How can an antibody grip a helical surface crowded with carboxylates? Acidic side chains are costly to pull out of water unless they find charged or hydrogen-bonding partners, while the methionine, leucine and isoleucine residues between them offer nonpolar surface. The target posing this problem is the UPF0435 protein ABE41_009555 from Bacillales. All structures and changes in binding described here are computed, not measured.

Target: MDLTNENHENLAFMIESLKKKLQLVNGGLIQPEDYELNKYDDIKELYDMVMKMPSFSIRDMEGIVEELASLKKK

Starting antibody Fv: VH: QVQLVQSGAEVKKPGASVKVSCKASGYGFNIVRTHWVRQAPGQGLEWVGWISMYFDYSFYAQKFRGRVTMTRDTSISTAYMELSRLRSDDTAVYYCARDFVSENGGRTILDPWGRGTLVTVSS VL: QAVLTQPPSVSGAPGQRVTISCTGSSSNIGYRNNVHWYQQLPGTAPKLLIYENNKRLSGVPDRFSGSKSGTSASLAITGLQAEDEADYYCQSKDRPTYLFVFGGGTQLTVL

A model of the two together, with the target as the first chain:
Amino acid sequence: MDLTNENHENLAFMIESLKKKLQLVNGGLIQPEDYELNKYDDIKELYDMVMKMPSFSIRDMEGIVEELASLKKK
Amino acid sequence: QVQLVQSGAEVKKPGASVKVSCKASGYGFNIVRTHWVRQAPGQGLEWVGWISMYFDYSFYAQKFRGRVTMTRDTSISTAYMELSRLRSDDTAVYYCARDFVSENGGRTILDPWGRGTLVTVSS
Amino acid sequence: QAVLTQPPSVSGAPGQRVTISCTGSSSNIGYRNNVHWYQQLPGTAPKLLIYENNKRLSGVPDRFSGSKSGTSASLAITGLQAEDEADYYCQSKDRPTYLFVFGGGTQLTVL
Repeated sequence: MDLTNENHENLAFMIESLKKKLQLVNGGLIQPEDYELNKYDDIKELYDMVMKMPSFSIRDMEGIVEELASLKKK
Repeated sequence: QVQLVQSGAEVKKPGASVKVSCKASGYGFNIVRTHWVRQAPGQGLEWVGWISMYFDYSFYAQKFRGRVTMTRDTSISTAYMELSRLRSDDTAVYYCARDFVSENGGRTILDPWGRGTLVTVSS
Repeated sequence: QAVLTQPPSVSGAPGQRVTISCTGSSSNIGYRNNVHWYQQLPGTAPKLLIYENNKRLSGVPDRFSGSKSGTSASLAITGLQAEDEADYYCQSKDRPTYLFVFGGGTQLTVL
């Protein structure tokens, strides 16, 4: 998958991957439908950083979720 | 309303380390990364890196990897930058700056800046 | 290493118009990245002037304007005044590496 291509499929892939990595797959806290393509590059930056992290504290997970939530569409 | 207050000037010898602090007040719920930017005498701005104020992650310019460590203490809204194995060409004013989110959700904007901390490295 | 290119100096007489260029590449300005401009008065910290290519921070006179086209950006100052004498820096981000990139700075002299 080439994430340099800005499209809805890649956006959804990144959001679902983040949810899985942060163990948030249950419930509707974070969903791909909550995000627009105008935040694609910011989401990709967060995705690249989080996917390289080997582990997370509970506090880290909370902070990452807060940053991801701040990127939601208004 | 947001203010960044930096620690005082430092004089160090080559080979030493320095740790500069940057205390913030007035932050809202915007995602905030604290950036460090230095300026050697008579020179331009040089980006050192940033640290997330939300989670334990920092990102450094390639030039400083291996010598810089950025940390934070969220209980006192303070970011730190430590630069080790100092050389004379590390003499500079070290600024902190907030990476704030604009009204349209735009990022990568540095405002406000601290007043700077002069670090002088001399023998 | 990779920086945005600015002229080292520009000058103008009071009342004139000057422009300060900021030239990047397809990996930063040309990748759709925004350009921001900072003013640094002598002996002070930089201050945000223009953000998101062309938006003035509250309190910045409307004689300051920014624009972006292709891989370049420009800061224009009309009605030049003595207090505009300062250093000006552009800033963007390199998208593949996520590194912040500054221009080398432009010293504006008002003659």

Numbering is sequential along each chain, not by an antibody scheme. Binder residues are marked heavy or light; unmarked residues are the target's. Each trial modifies the incumbent, the best design so far.

Trial 1. Heavy F55 lies against L46, M53, D60, G63 and I64, heavy Y57 covers M49 and M53, and heavy I31 has no lasting contact. What does heavy I31T+F55L+Y57W do?

Result: Predicted affinity decreases, and the start remains the incumbent. The leucine reaches only D60 and I64, the tryptophan shifts to L46 and M49, and the threonine stays free. Hydrogen bonds to D60 and K44 disappear elsewhere, suggesting that the reshaped pair seats the binder less well.

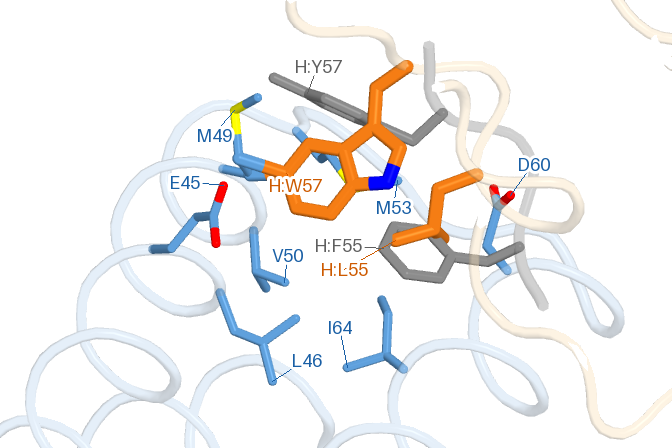
Heavy F55L+Y57W near L46, M49, D60 and I64, with old side chains gray, new ones orange and target residues blue. These views use one predicted model apiece and draw its polar contacts as dashes; the description keeps to bonds found in a majority of the models.

Trial 2. Heavy D56 hydrogen-bonds through its backbone to D60, heavy N104 grazes K39, and light Y98 bonds to K44 and D48 while resting on E45 and D48. How does heavy D56Y+N104F with light Y98L fare?

Result: It comes out far behind in the prediction and is dropped. No reliable bound arrangement emerges, so contacts cannot show which change is responsible.

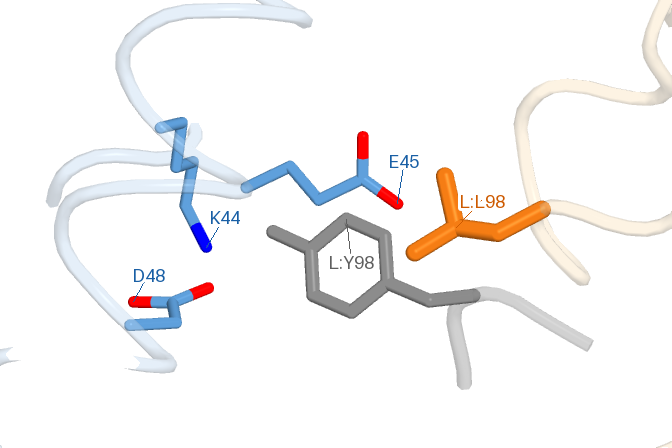
Light Y98L beside K44, E45 and D48.

Trial 3. Heavy S52 just reaches E67, and heavy Y54 rests on G63 and E66. What follows from heavy S52Y+Y54N?

Result: Predicted binding is improved, and this becomes the incumbent. Heavy Y52 lies against M49 and E67 and hydrogen-bonds to E67, while heavy N54 only skims R59, G63 and E66. Tyrosine plausibly suits this boundary, offering a ring to methionine and a hydroxyl to glutamate. The gain comes although heavy R33 loses its salt bridge to E67 and heavy F55 leaves L46.

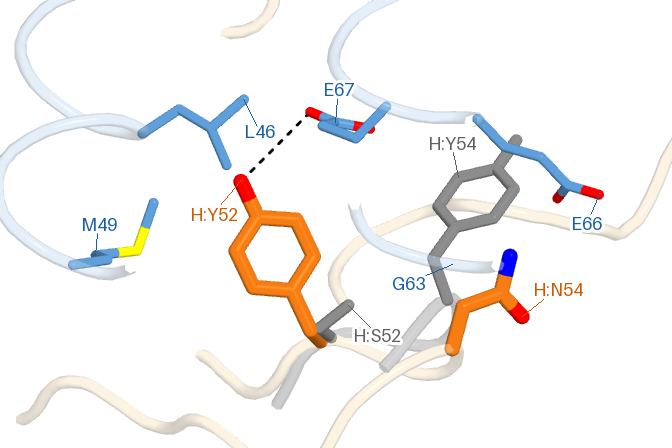
Heavy S52Y+Y54N with M49, G63, E66 and E67.

Trial 4. Heavy F55 covers D60, G63 and I64, while heavy R107 pairs with E67, bonds to S70 and leans on L71. What is the effect of heavy F55Y+R107S?

Result: The pair is predicted to weaken binding greatly, so the incumbent stays. The complex cannot be modelled with confidence. Serine cannot replace a salt bridge, and the tyrosine hydroxyl may be awkward to bury, but neither cause is isolated.

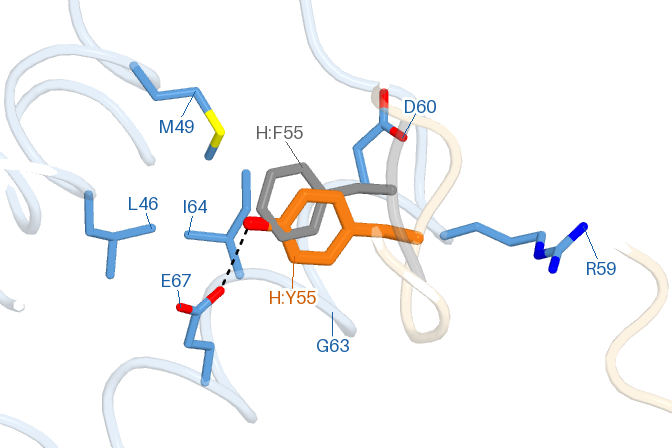
Heavy F55Y among D60, G63, I64 and E67.

Trial 5. The backbone of heavy N104 bonds to K39; heavy S58 and light Y31 have no regular partners. Where does heavy S58A+N104G with light Y31A land?

Result: Predicted binding is essentially unchanged, and the changes are not kept. The glycine only brushes K39, the alanines make no contact, and light R95 no longer packs against D41. The removed side chains appear to contribute little in this design.

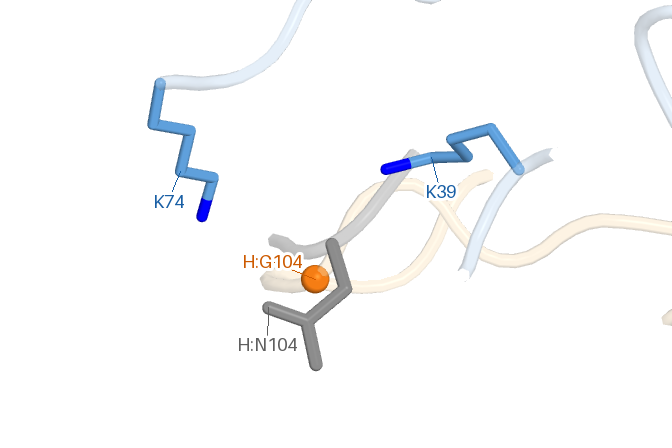
Heavy N104G near K39 and K74.

Trial 6. Heavy Y52 engages M49 and E67, light R32 forms a salt bridge with E6, and light K93 forms one with E45. What happens with heavy Y52R and light R32N+K93H?

Result: The set is predicted to destabilize the complex and is discarded. Heavy R52 bridges E45 and E67 and still touches M49, but both new light residues disengage, and neighboring heavy contacts rearrange. The new ion pairs may fail to repay those lost from the light chain.

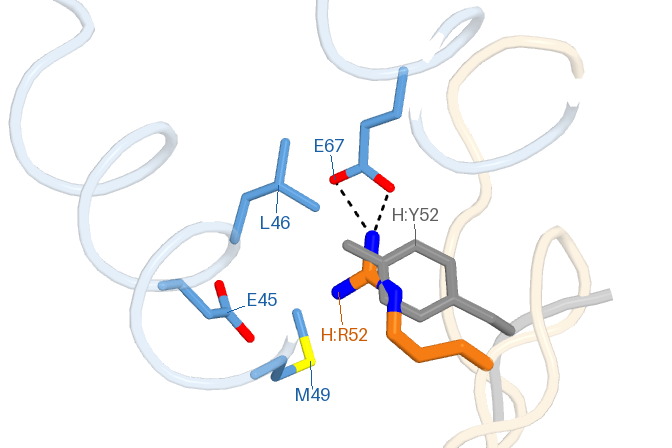
Heavy Y52R facing E45, L46, M49 and E67.

Trial 7. Heavy R33 pairs with E45, light R32 pairs with E6, and the heavy N104 backbone bonds to K39. How does heavy R33Y+N104M with light R32N compare?

Result: Predicted affinity decreases sharply, leaving the incumbent in place. There is no dependable structure to inspect, but removing two positive charges that face glutamates is a likely contributor.

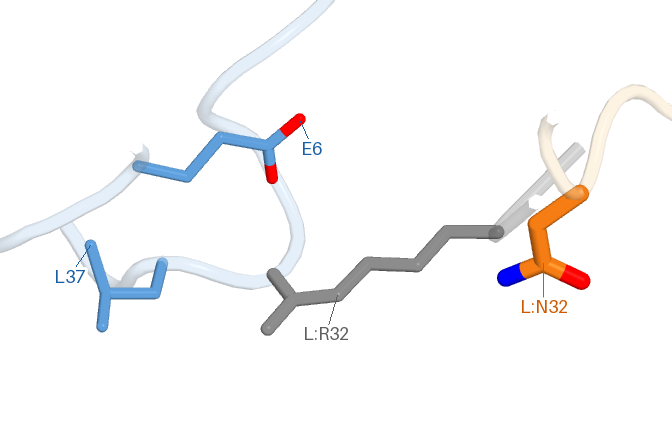
Light R32N beside E6 and L37.

Trial 8. Light K93 pairs with E45, light R95 bridges E6 and D41, and heavy I31 is unengaged. What comes of heavy I31H with light K93R+R95N?

Result: The prediction is about level, and the incumbent is retained. Light R93 preserves the E45 salt bridge, light N95 scarcely reaches D41, and the histidine finds no partner. Either cation seems to serve at light 93, and the bridges from light 95 look dispensable.

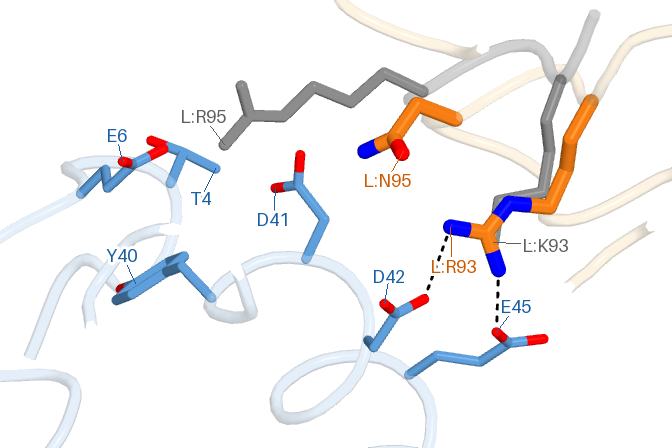
Light K93R+R95N with E6, D41 and E45.

Trial 9. Heavy N54 skims R59, G63 and E66, while light N53 and light P96 make no persistent contact. What does heavy N54S with light N53A+P96D bring?

Result: Predicted affinity increases, and all three changes carry forward. The serine touches as faintly as before, and neither new light residue engages the target. Elsewhere, light Y31 now bonds to E6 and rests on D41, and light R32 bonds to the L37 backbone. An indirect adjustment of the light loops may explain the gain.

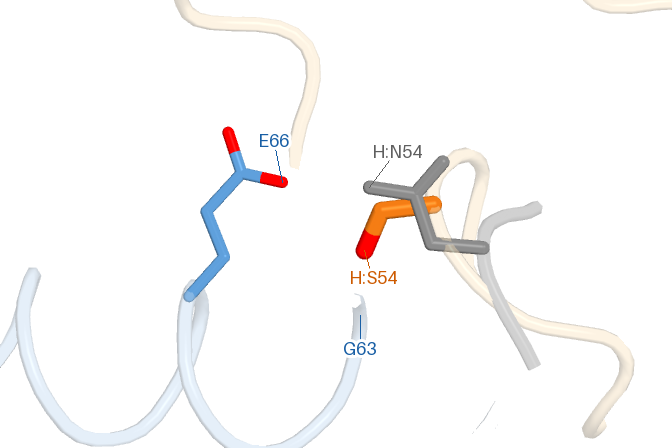
Heavy N54S next to G63 and E66.

Trial 10. Heavy F29 has no stable contact, heavy V32 grazes E67, and heavy S54 brushes R59, G63 and E66. How does heavy F29A+V32G+S54N fare?

Result: It comes out ahead in the prediction and becomes the incumbent. The alanine and glycine stay off the target, but heavy N54 now sits on G63 and hydrogen-bonds to E66. Heavy V101 settles against K39 and L71, and heavy R107 packs against E67 while losing its S70 bond. Since asparagine at heavy 54 hardly engages in earlier designs, the smaller CDR-H1 residues may let neighboring loops sit closer.

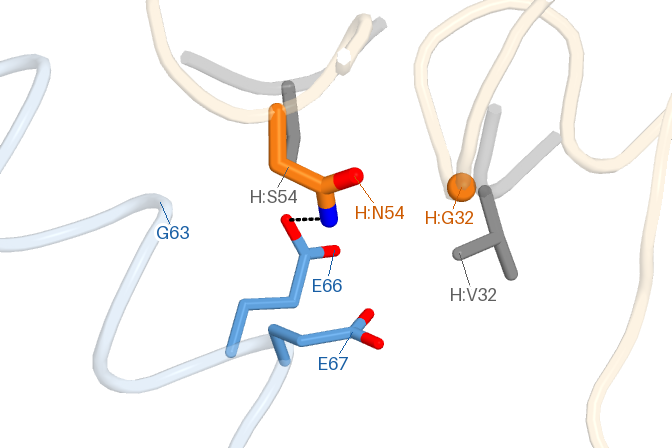
Heavy V32G+S54N near G63, E66 and E67.

Trial 11. Heavy N54 meets G63 and E66, heavy V101 touches K39 and L71, and the heavy G105 backbone bonds to K39. What does heavy N54H+V101W+G105N do?

Result: Predicted binding is reduced, so the incumbent stands. The histidine keeps G63 but bonds to E67 instead of E66, the tryptophan loses L71, and the asparagine releases K39. Larger residues may fit poorly in this stretch of CDR-H3, although the histidine could share the cost.

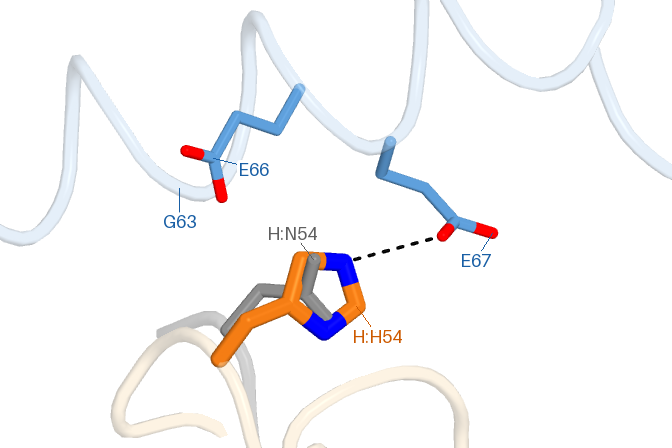
Heavy N54H with G63, E66 and E67.

Trial 12. Heavy F55 covers D60, G63, I64 and E67, and heavy D56 bonds to D60. Heavy R107 pairs with E67 and bonds through its backbone to D42. What follows from heavy F55S+D56N+R107H?

Result: The changes are predicted to destabilize the complex severely and are dropped. The serine and asparagine both disengage, while the histidine touches and hydrogen-bonds to E67 without a salt bridge. Heavy Y52 also leaves M49, and heavy V101 loses its packing. Giving up nonpolar cover and an ion pair together probably loosens both loops.

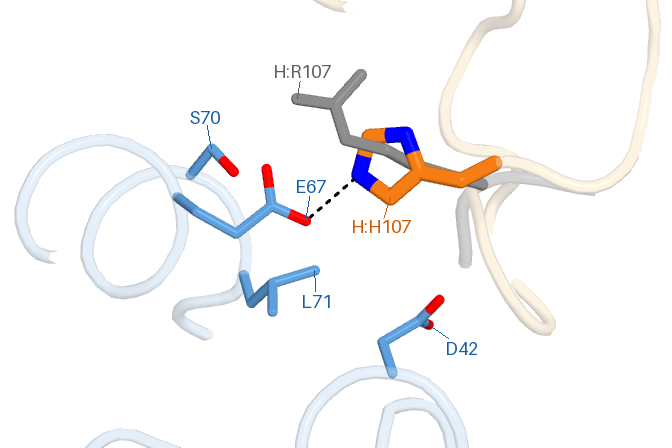
Heavy R107H among D42, E67, S70 and L71.

Trial 13. Heavy R107 holds E67 and D42, and light Y31 hydrogen-bonds to E6. Where does heavy R107L with light Y31E land?

Result: It falls far behind in the prediction and is not kept. The leucine retains only the backbone bond to D42, and the glutamate finds no partner. Heavy Y52 and heavy N54 lose their hydrogen bonds, and heavy W50 leaves M49. Removing a cation and adding an anion probably both count against binding to this acidic face.

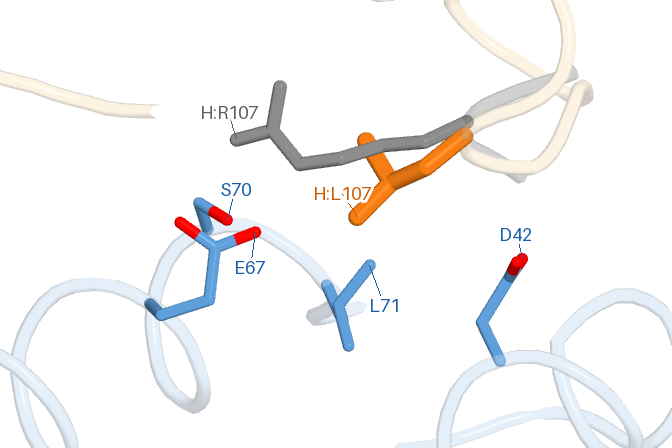
Heavy R107L among D42, E67, S70 and L71.

Trial 14. Heavy N54 contacts G63 and E66, and the backbone of heavy S102 bonds to K39. What is the effect of heavy N54H+S102D?

Result: Predicted affinity decreases steeply, and the incumbent remains. The histidine preserves the G63 and E66 contacts, but the aspartate only grazes K39, and heavy V101 and heavy W50 lose their packing. This suggests that the added acid disturbs CDR-H3, though the histidine cannot be cleared.

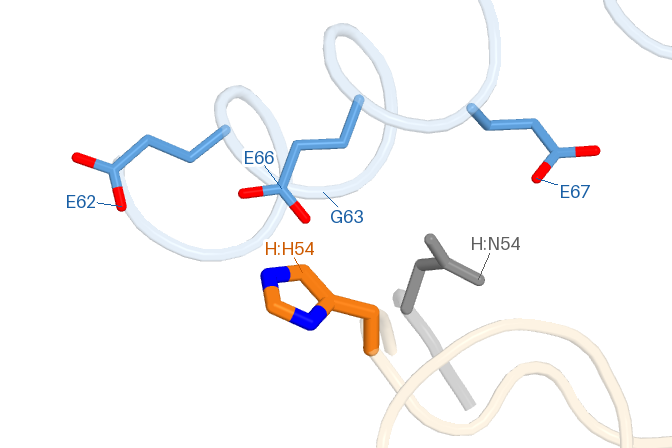
Heavy N54H beside E62, G63, E66 and E67.

Trial 15. Heavy F55 covers D60, G63, I64 and E67, the heavy E103 backbone bonds to K39, and light Y98 engages K44, E45 and D48. How does heavy F55V+E103D with light Y98N compare?

Result: Predicted binding is roughly unchanged, so the incumbent is kept. The valine still touches G63 and I64, the aspartate keeps K39 and adds a salt bridge to K74, and the asparagine just brushes E45. Heavy R107 regains S70, while heavy W50 leaves M49 and heavy Y52 loses its E67 bond. Gains may offset losses; neither replaced ring appears indispensable.

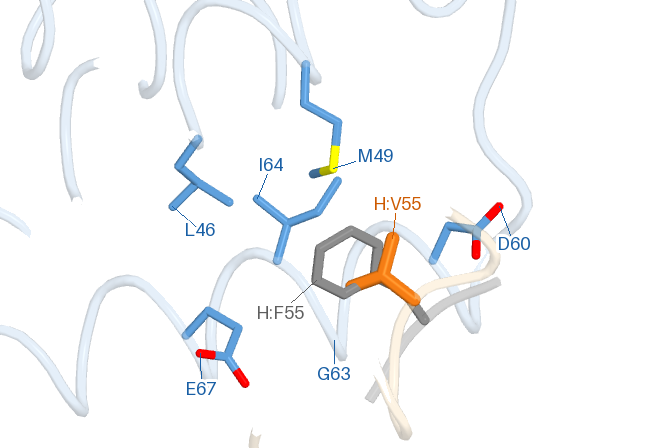
Heavy F55V near D60, G63, I64 and E67.

The best design overall is that of trial 10, which comes out far ahead of the start in the prediction. It carries heavy F29A+V32G+S52Y+Y54N and light N53A+P96D, and its interface is modelled with confidence.

Final design: VH: QVQLVQSGAEVKKPGASVKVSCKASGYGANIGRTHWVRQAPGQGLEWVGWIYMNFDYSFYAQKFRGRVTMTRDTSISTAYMELSRLRSDDTAVYYCARDFVSENGGRTILDPWGRGTLVTVSS VL: QAVLTQPPSVSGAPGQRVTISCTGSSSNIGYRNNVHWYQQLPGTAPKLLIYEANKRLSGVPDRFSGSKSGTSASLAITGLQAEDEADYYCQSKDRDTYLFVFGGGTQLTVL

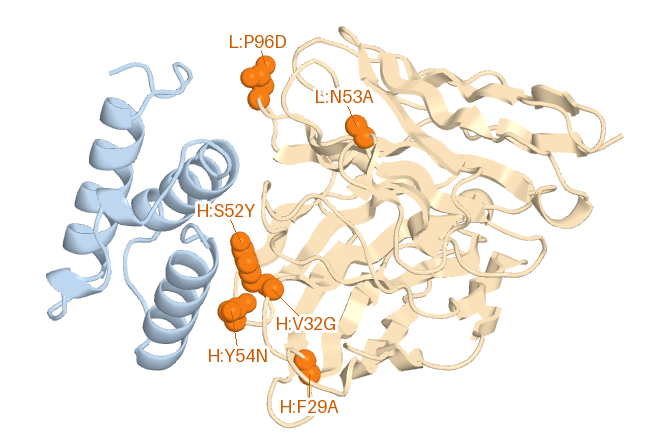
The whole final complex, with the target pale blue, the binder pale orange and side chains that differ from the start as orange spheres.

The predictions favor a binder that meets this target's acids with well-placed cations: heavy R107 at E67, heavy R33 and a lysine or arginine at light 93 against E45, and light R32 at E6. Every trial replacing heavy R107 falls far behind, although changes always come in groups, so single-residue roles remain inferences. In heavy CDR-H2, they favor tyrosine at 52 spanning M49 and E67, with heavy W50 and heavy Y57 also on M49, a compact hydrogen-bonding residue at heavy 54 for E66, and a nonpolar side chain at heavy 55 over G63 and I64.

They also favor small residues at heavy 29 and 32, and a heavy CDR-H3 that lays V101 on the target's K39 and L71 while offering backbone bonds to K39. They count against combinations that strip the main cations, enlarge heavy 101, 104 or 105, disturb the D60 bond of heavy D56, or place new acids at heavy 102 or light 31.